# Nanobody substitutions at the surface of an Rdx family protein

The target was an Rdx family protein, and the binder was a 124-residue nanobody.

Target sequence: MARVEIEYCVPCGYRNRALQVAEGVLAGLETELDECRLTMGDHGVFVVRLDDEVVFDVSEDEFDVDAIVRTVRRAL

Starting nanobody: QVQLQESGGGLVQAGDSLRLSCAASGKTRFTTFMGWFRQAPGKEREFVAGINFIRDSTHYADFVKGRFTISRDNVKNTVYLQMNSLKPEDTAVYYCAARGGILDSWEVSNFKYWGQGTQVTVSS

The two are predicted to dock like this:
Amino acid sequence: MARVEIEYCVPCGYRNRALQVAEGVLAGLETELDECRLTMGDHGVFVVRLDDEVVFDVSEDEFDVDAIVRTVRRAL
Amino acid sequence: QVQLQESGGGLVQAGDSLRLSCAASGKTRFTTFMGWFRQAPGKEREFVAGINFIRDSTHYADFVKGRFTISRDNVKNTVYLQMNSLKPEDTAVYYCAARGGILDSWEVSNFKYWGQGTQVTVSS
């Protein structure tokens, strides 16, 4: 029912940021989710989605794991 | 897609109070910031007051000086602006605005969804 996707730019070195978001989401919300997926991308992408809706995009926002997790929790 | 509808504007005298309402509909669970902006004739749209739903916090422009209070009703998906001690300089069209994301910024350019506005006119 509820699915989180974290798409991140591999050549940009965003792996650790993606893992931090995944850890935060799972630590707080795993019992509320059906899936937490990491998707490898490129061209500067870093996007977190809940059910295909964007909740964080690095091109428009500053990276903050706690705020991202709170945003996902609010949108469940 | 989020739709916003303002209400509560009108003509009042200096010193009076008004309460503006903004009803939100659509994908409101993805809106993380909502607030009020205003635009007087010949001036740029400016921030008045807002709520950060991520942190459950409120923010006010300096000119408010404690005269206005923003609040919300989560059941109705409605945000309110209680305006007390109104002055002629508060005359403007008041707009409700909303956005997603996490950046704690009240710049007009960061807001994606806008209502059509409600006129507030304060006579001396």

The site combined a helix (Asp66 to Ala75), strand residues Glu53, Val55 and Phe56, and an acidic loop containing Asp61, Glu62 and Asp64. Numbering is sequential along each chain, without an antibody scheme.

Nothing was measured: the structures were predicted, and each outcome was inferred from the modelled interface. Substitutions were always in the nanobody, and each mutant was made from, and compared with, the template, meaning the best design so far.

## CDR1 and the end of the helix

Per the model, R29P/R55T/G101A probably lowered affinity sharply. CDR1's Arg29 had hydrogen-bonded to the backbone of target Ala75, CDR2's Arg55 had formed salt bridges with target Asp64 and Asp66, and CDR3's Gly101 had only grazed the surface. Proline and threonine could not reproduce those arginine interactions, but the mutant had no reliable pose to inspect.

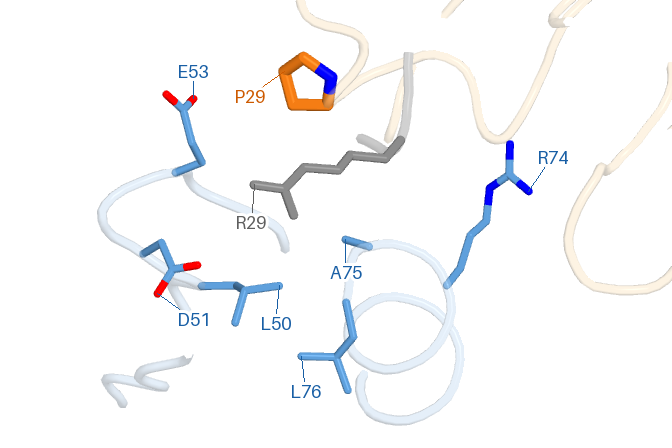
R29P overlaid on the template's pose near target Arg74 and Ala75, with the old side chain gray, the new one orange and the target blue. The close-ups each come from a single predicted structure, whose polar contacts are dashed; a bond that most other predictions lack is treated as absent in the text.

Engineered into the template, F30I/F53W greatly loosened predicted binding. The binder's Phe30 had rested against target Leu50, Glu53, Val55 and Ala75, while Phe53 in CDR2 lay against target Arg74. A smaller side chain at 30 or a bulkier ring at 53 may have spoiled the fit, though the model could not place this mutant with confidence.

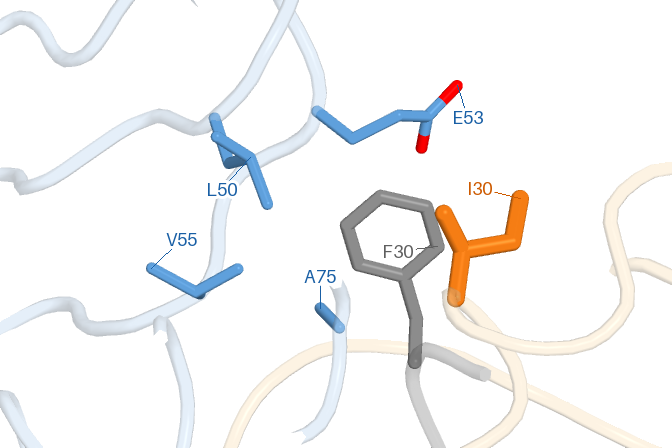
F30I beside target Leu50, Glu53, Val55 and Ala75.

For T28S/R29E, modelled binding was far weaker than the template's, and the docking was uncertain. The binder's Thr28 had hardly touched target Arg74, making position 29 the likelier cause. Glutamate there could not donate a side-chain hydrogen bond to the target's Ala75 backbone, and a helix's C-terminal end generally suits positive charge.

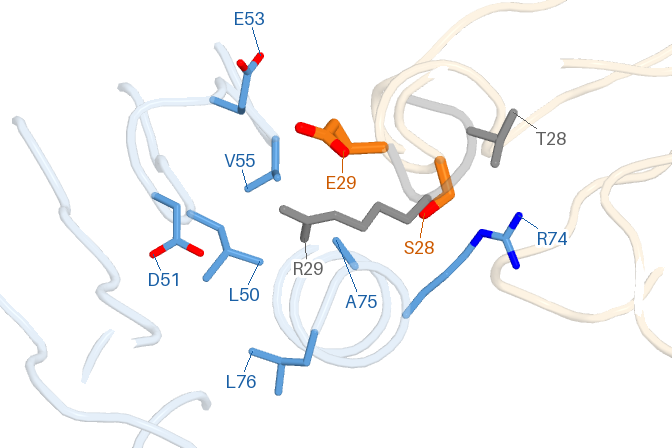
R29E and T28S overlaid on the template's pose near target Arg74 and Ala75.

## CDR2 on the helix, CDR3 at the acidic loop

When I54L/L103K was applied, predicted binding strengthened. Like the isoleucine before it, the binder's Leu54 made a backbone hydrogen bond to target Arg70, but its packing shifted from Ala67 and Arg70 to Arg70 and Thr71. In CDR3, Lys103 kept the backbone bond to target Asp61 while losing leucine's packing on Asp61 and Glu62.

A positive charge plausibly suited that acidic loop, although no salt bridge appeared and neither substitution was tested alone. This mutant became the template.

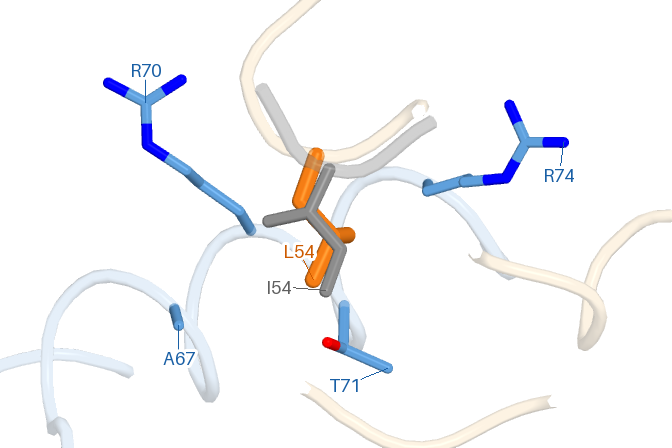
I54L among target Ala67, Arg70, Thr71 and Arg74.

Relative to the new template, R29V/G101R/I102R seemed to disfavor complex formation strongly, leaving no dependable pose. The binder's Ile102 had packed against target Phe56, Asp61 and Ala67, a partly hydrophobic spot that may have resisted arginine. Valine at 29 also removed the side chain that had bonded to target Ala75.

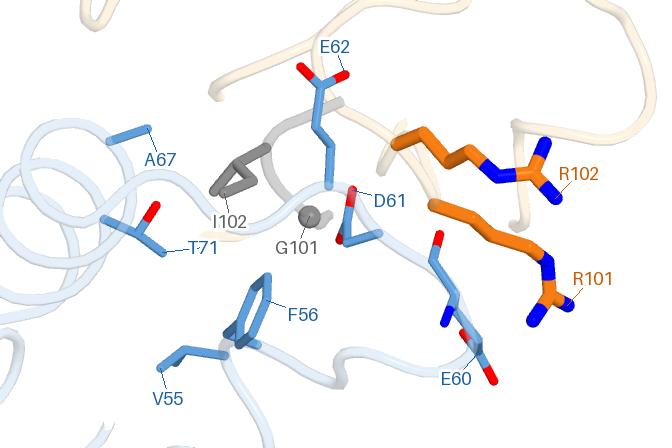
I102R and G101R overlaid on the template's pose near target Phe56, Asp61 and Ala67.

T31S/G101D probably cost a great deal of affinity, according to the model, which found no convincing arrangement. CDR1's Thr31 had bonded to target Arg74 through its backbone, something serine could also do. Aspartate at 101 was more suspect, since it put negative charge near target Asp61.

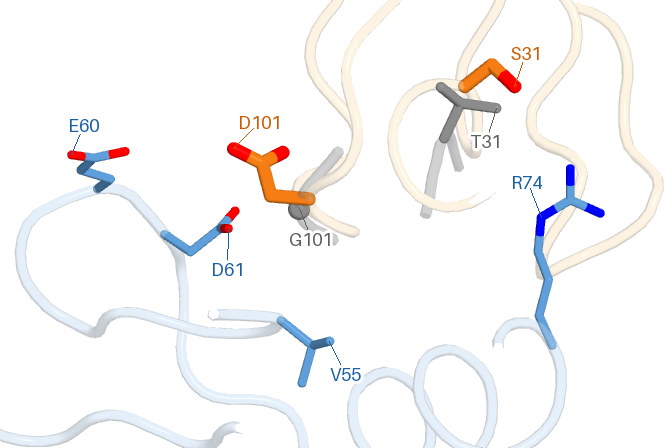
G101D and T31S overlaid on the template's pose near target Asp61 and Arg74.

Introducing T31D/L54I/G101H loosened predicted binding severely. It undid the leucine that lay on target Arg70 and Thr71, added a charge near Arg74, and put a ring where glycine had skimmed Val55 and Asp61. Without a trustworthy pose, the contacts could not separate these effects.

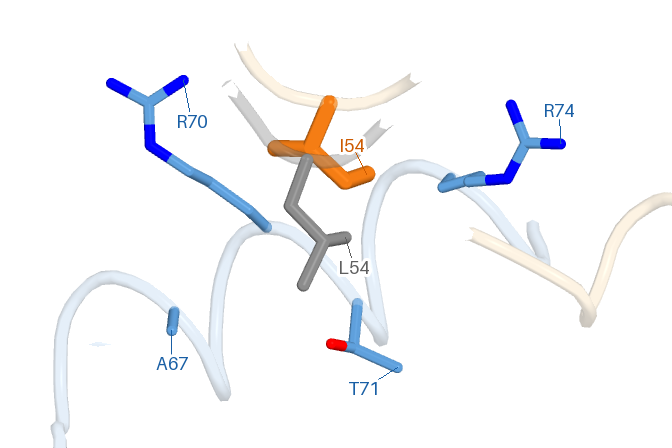
L54I overlaid on the template's pose near target Arg70 and Thr71.

## Around Arg74 and the neighbouring strand

The modelled binding of T28R/R29V was much weaker than the template's. The binder's Arg28 gained packing and a backbone hydrogen bond with target Arg74, but brought two positive charges together. Val29 packed on target Val55 in place of arginine's bond to Ala75.

Elsewhere, the binder's Phe30 lost target Val55 and Ala75, and its Arg55 lost the Asp66 salt bridge. New contacts from Thr31 to target Arg74 and from Ile102 to target Ile68 apparently did not compensate.

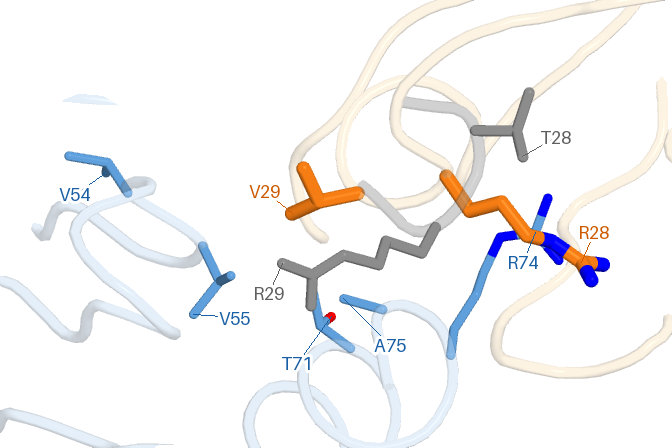
R29V and T28R near target Val55, Arg74 and Ala75, with the template overlaid on the mutant's pose.

With R29Y/T31N/R55V, the hold on the target was expected to weaken markedly, and no pose was credible. The swap at 31 altered a backbone contact's surroundings beside target Arg74, while the other two removed arginines that had engaged Ala75, Asp64 and Asp66. Losing polar contacts at both ends of the helix may have been too much.

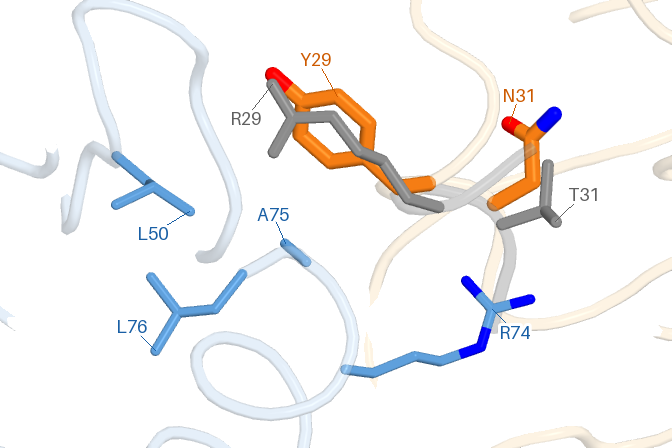
R29Y and T31N near target Arg74 and Ala75.

## Along the helix face

Compared with the template, L54I/R55D appeared to disfavor the complex heavily, and its placement was unresolved. Besides reverting the leucine on target Arg70 and Thr71, it put aspartate where arginine had paired with target Asp64 and Asp66. Charge repulsion was a reasonable explanation.

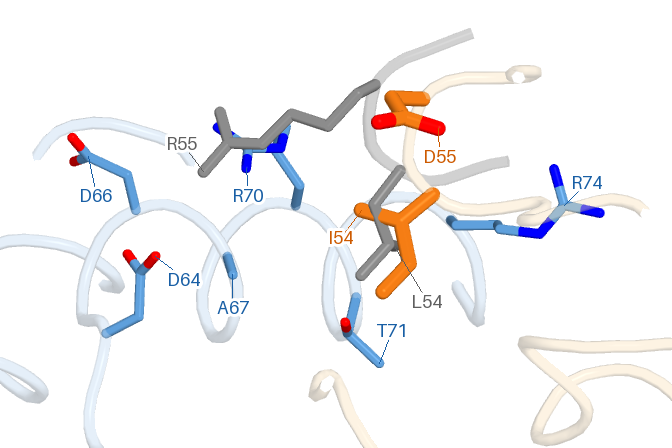
L54I and R55D near target Asp64, Asp66, Arg70 and Thr71.

The model suggested that L54T/I102K/K103R reduced affinity drastically, and it gave no firm pose. Arginine preserved the charge at 103, beside target Asp61. The other substitutions made two hydrophobic contacts polar, at 54 against the helix and at 102 against target Phe56 and Ala67, which seemed the likelier problem.

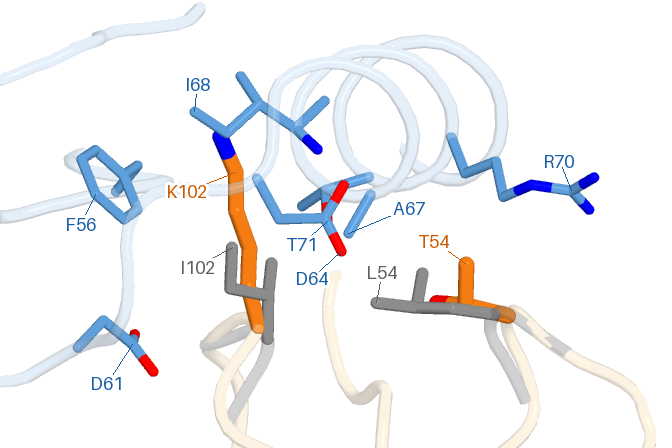
I102K and L54T overlaid on the template's pose near target Phe56, Ala67 and Arg70.

Built into the template, T31I/L54V/G101R loosened predicted binding. The binder's Ile31 and Val54 kept their backbone bonds to target Arg74 and Arg70, but Val54 touched Ala67 instead of Thr71. Arg101 packed on target Val55 and Asp61 and formed salt bridges with Glu60 and Asp61, and Lys103 gained packing on both acids.

Meanwhile, the binder's Arg55 lost its bridge to target Asp66 and moved away from Arg70. The added salt bridges did not produce a better design overall.

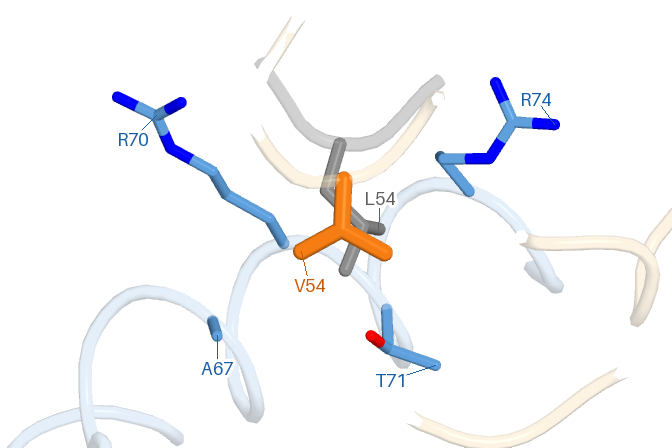
L54V among target Ala67, Arg70 and Thr71.

## Contacts across the three CDRs

For R29L/F30Y/F53R, computed binding fell far below the template's, with no well-defined complex. Leucine could not supply the side-chain bond to target Ala75, tyrosine added a hydroxyl to the ring lying on Glu53, Val55 and Ala75, and arginine replaced a ring beside target Arg74. Any of these could have hurt.

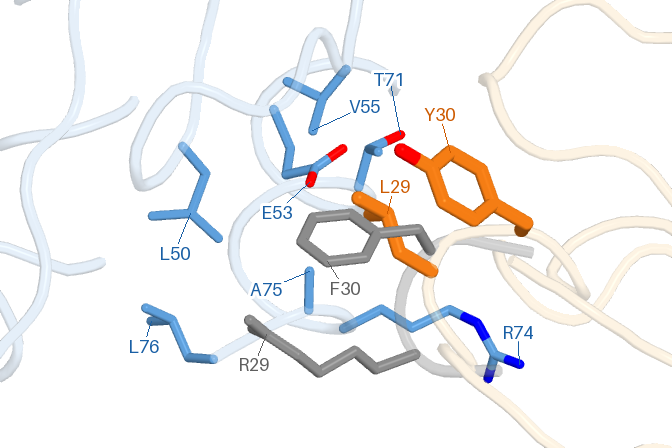
R29L and F30Y overlaid on the template's pose near target Glu53, Val55 and Ala75.

Applying R29K/R55Y/I102V strengthened the predicted interaction. The binder's Lys29 preserved arginine's packing and hydrogen bond at target Ala75. Tyr55 gave up both salt bridges, instead hydrogen-bonding to target Asp66 and packing on Arg70, which presumably relieved the repulsion between two arginines.

Val102 kept its backbone bond to target Asp61 and its packing on Phe56 and Ala67, while trading packing on Asp61 for Ile68. Lys103 also came to rest against target Glu62. No single substitution could be credited, and all three were carried into the next template.

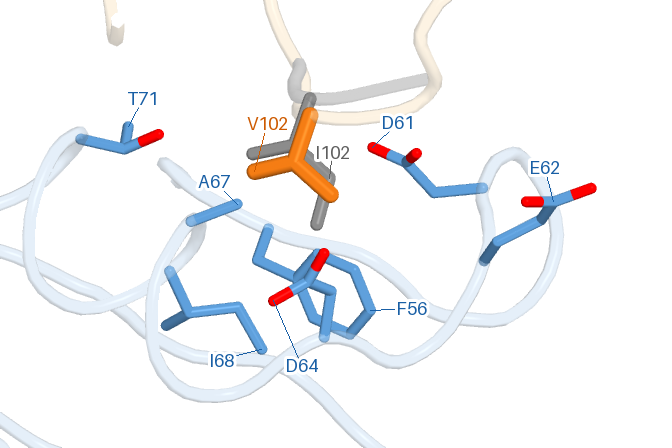
I102V among target Phe56, Asp61, Ala67 and Ile68.

Relative to that template, T32L/Y55G seemed to disfavor binding greatly, and the model settled on no clear pose. Glycine erased tyrosine's contacts with target Asp66 and Arg70. CDR1's Thr32 had only brushed target Thr71 and Arg74, so leucine may also have crowded the helix.

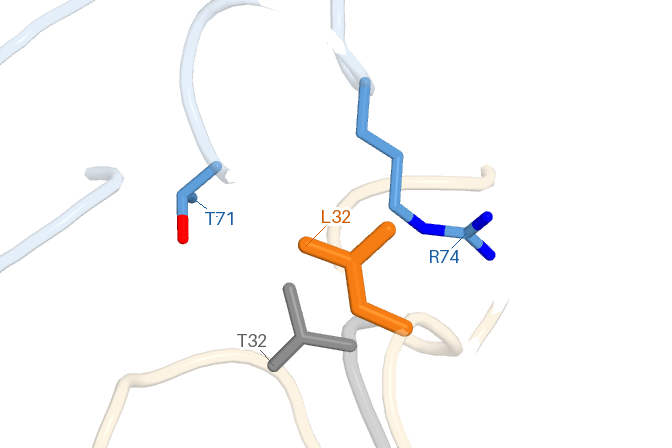
T32L overlaid on the template's pose near target Thr71 and Arg74.

Per the model, F30I/Y55E/V102I probably lowered affinity steeply, again without a reliable pose. It removed the ring lying on target Val55 and Ala75 and placed an acid near target Asp66. Isoleucine at 102 had been accommodated in earlier templates, so the other two substitutions were more suspect.

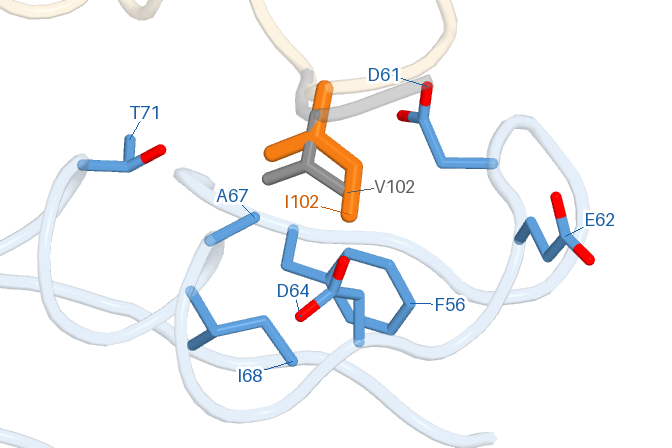
V102I among target Phe56, Asp61, Ala67 and Ile68.

## What the predictions favored at this site

The best design was R29K/I54L/R55Y/I102V/L103K. Its predicted binding was far better than the starting nanobody's, and its interface was modelled with confidence.

Best design: QVQLQESGGGLVQAGDSLRLSCAASGKTKFTTFMGWFRQAPGKEREFVAGINFLYDSTHYADFVKGRFTISRDNVKNTVYLQMNSLKPEDTAVYYCAARGGVKDSWEVSNFKYWGQGTQVTVSS

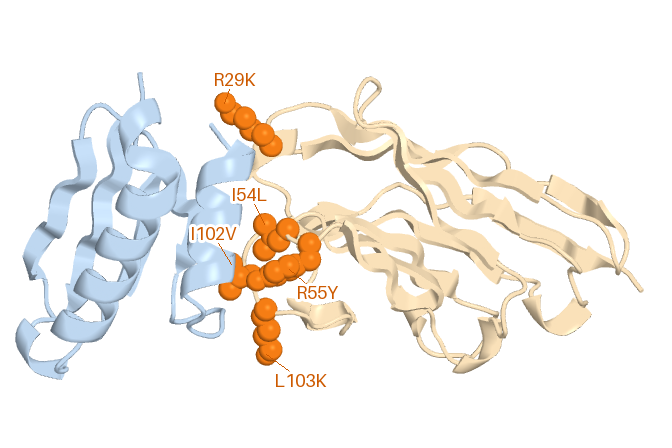
The whole complex, with the target pale blue, the nanobody pale orange and the side chains that differ from the start shown as orange spheres.

Because substitutions always came in groups, these preferences were inferences. In CDR1, the predictions favored lysine or arginine at 29 to bond with target Ala75, and phenylalanine at 30 against Val55 and Ala75. Lys27's salt bridge to target Glu53 and Thr31's backbone bond to Arg74 were retained.

In CDR2, they favored phenylalanine at 53 on target Arg74, leucine at 54 on Arg70 and Thr71, and tyrosine at 55, which engaged both Asp66 and Arg70. In CDR3, they favored glycine at 101, a compact hydrophobic residue at 102 against target Phe56, Ala67 and Ile68, and lysine at 103 beside the acidic loop.

The predictions argued against acids at binder positions 29, 55 and 101, positive charge at 102, and arginine at 28 or 53 beside target Arg74.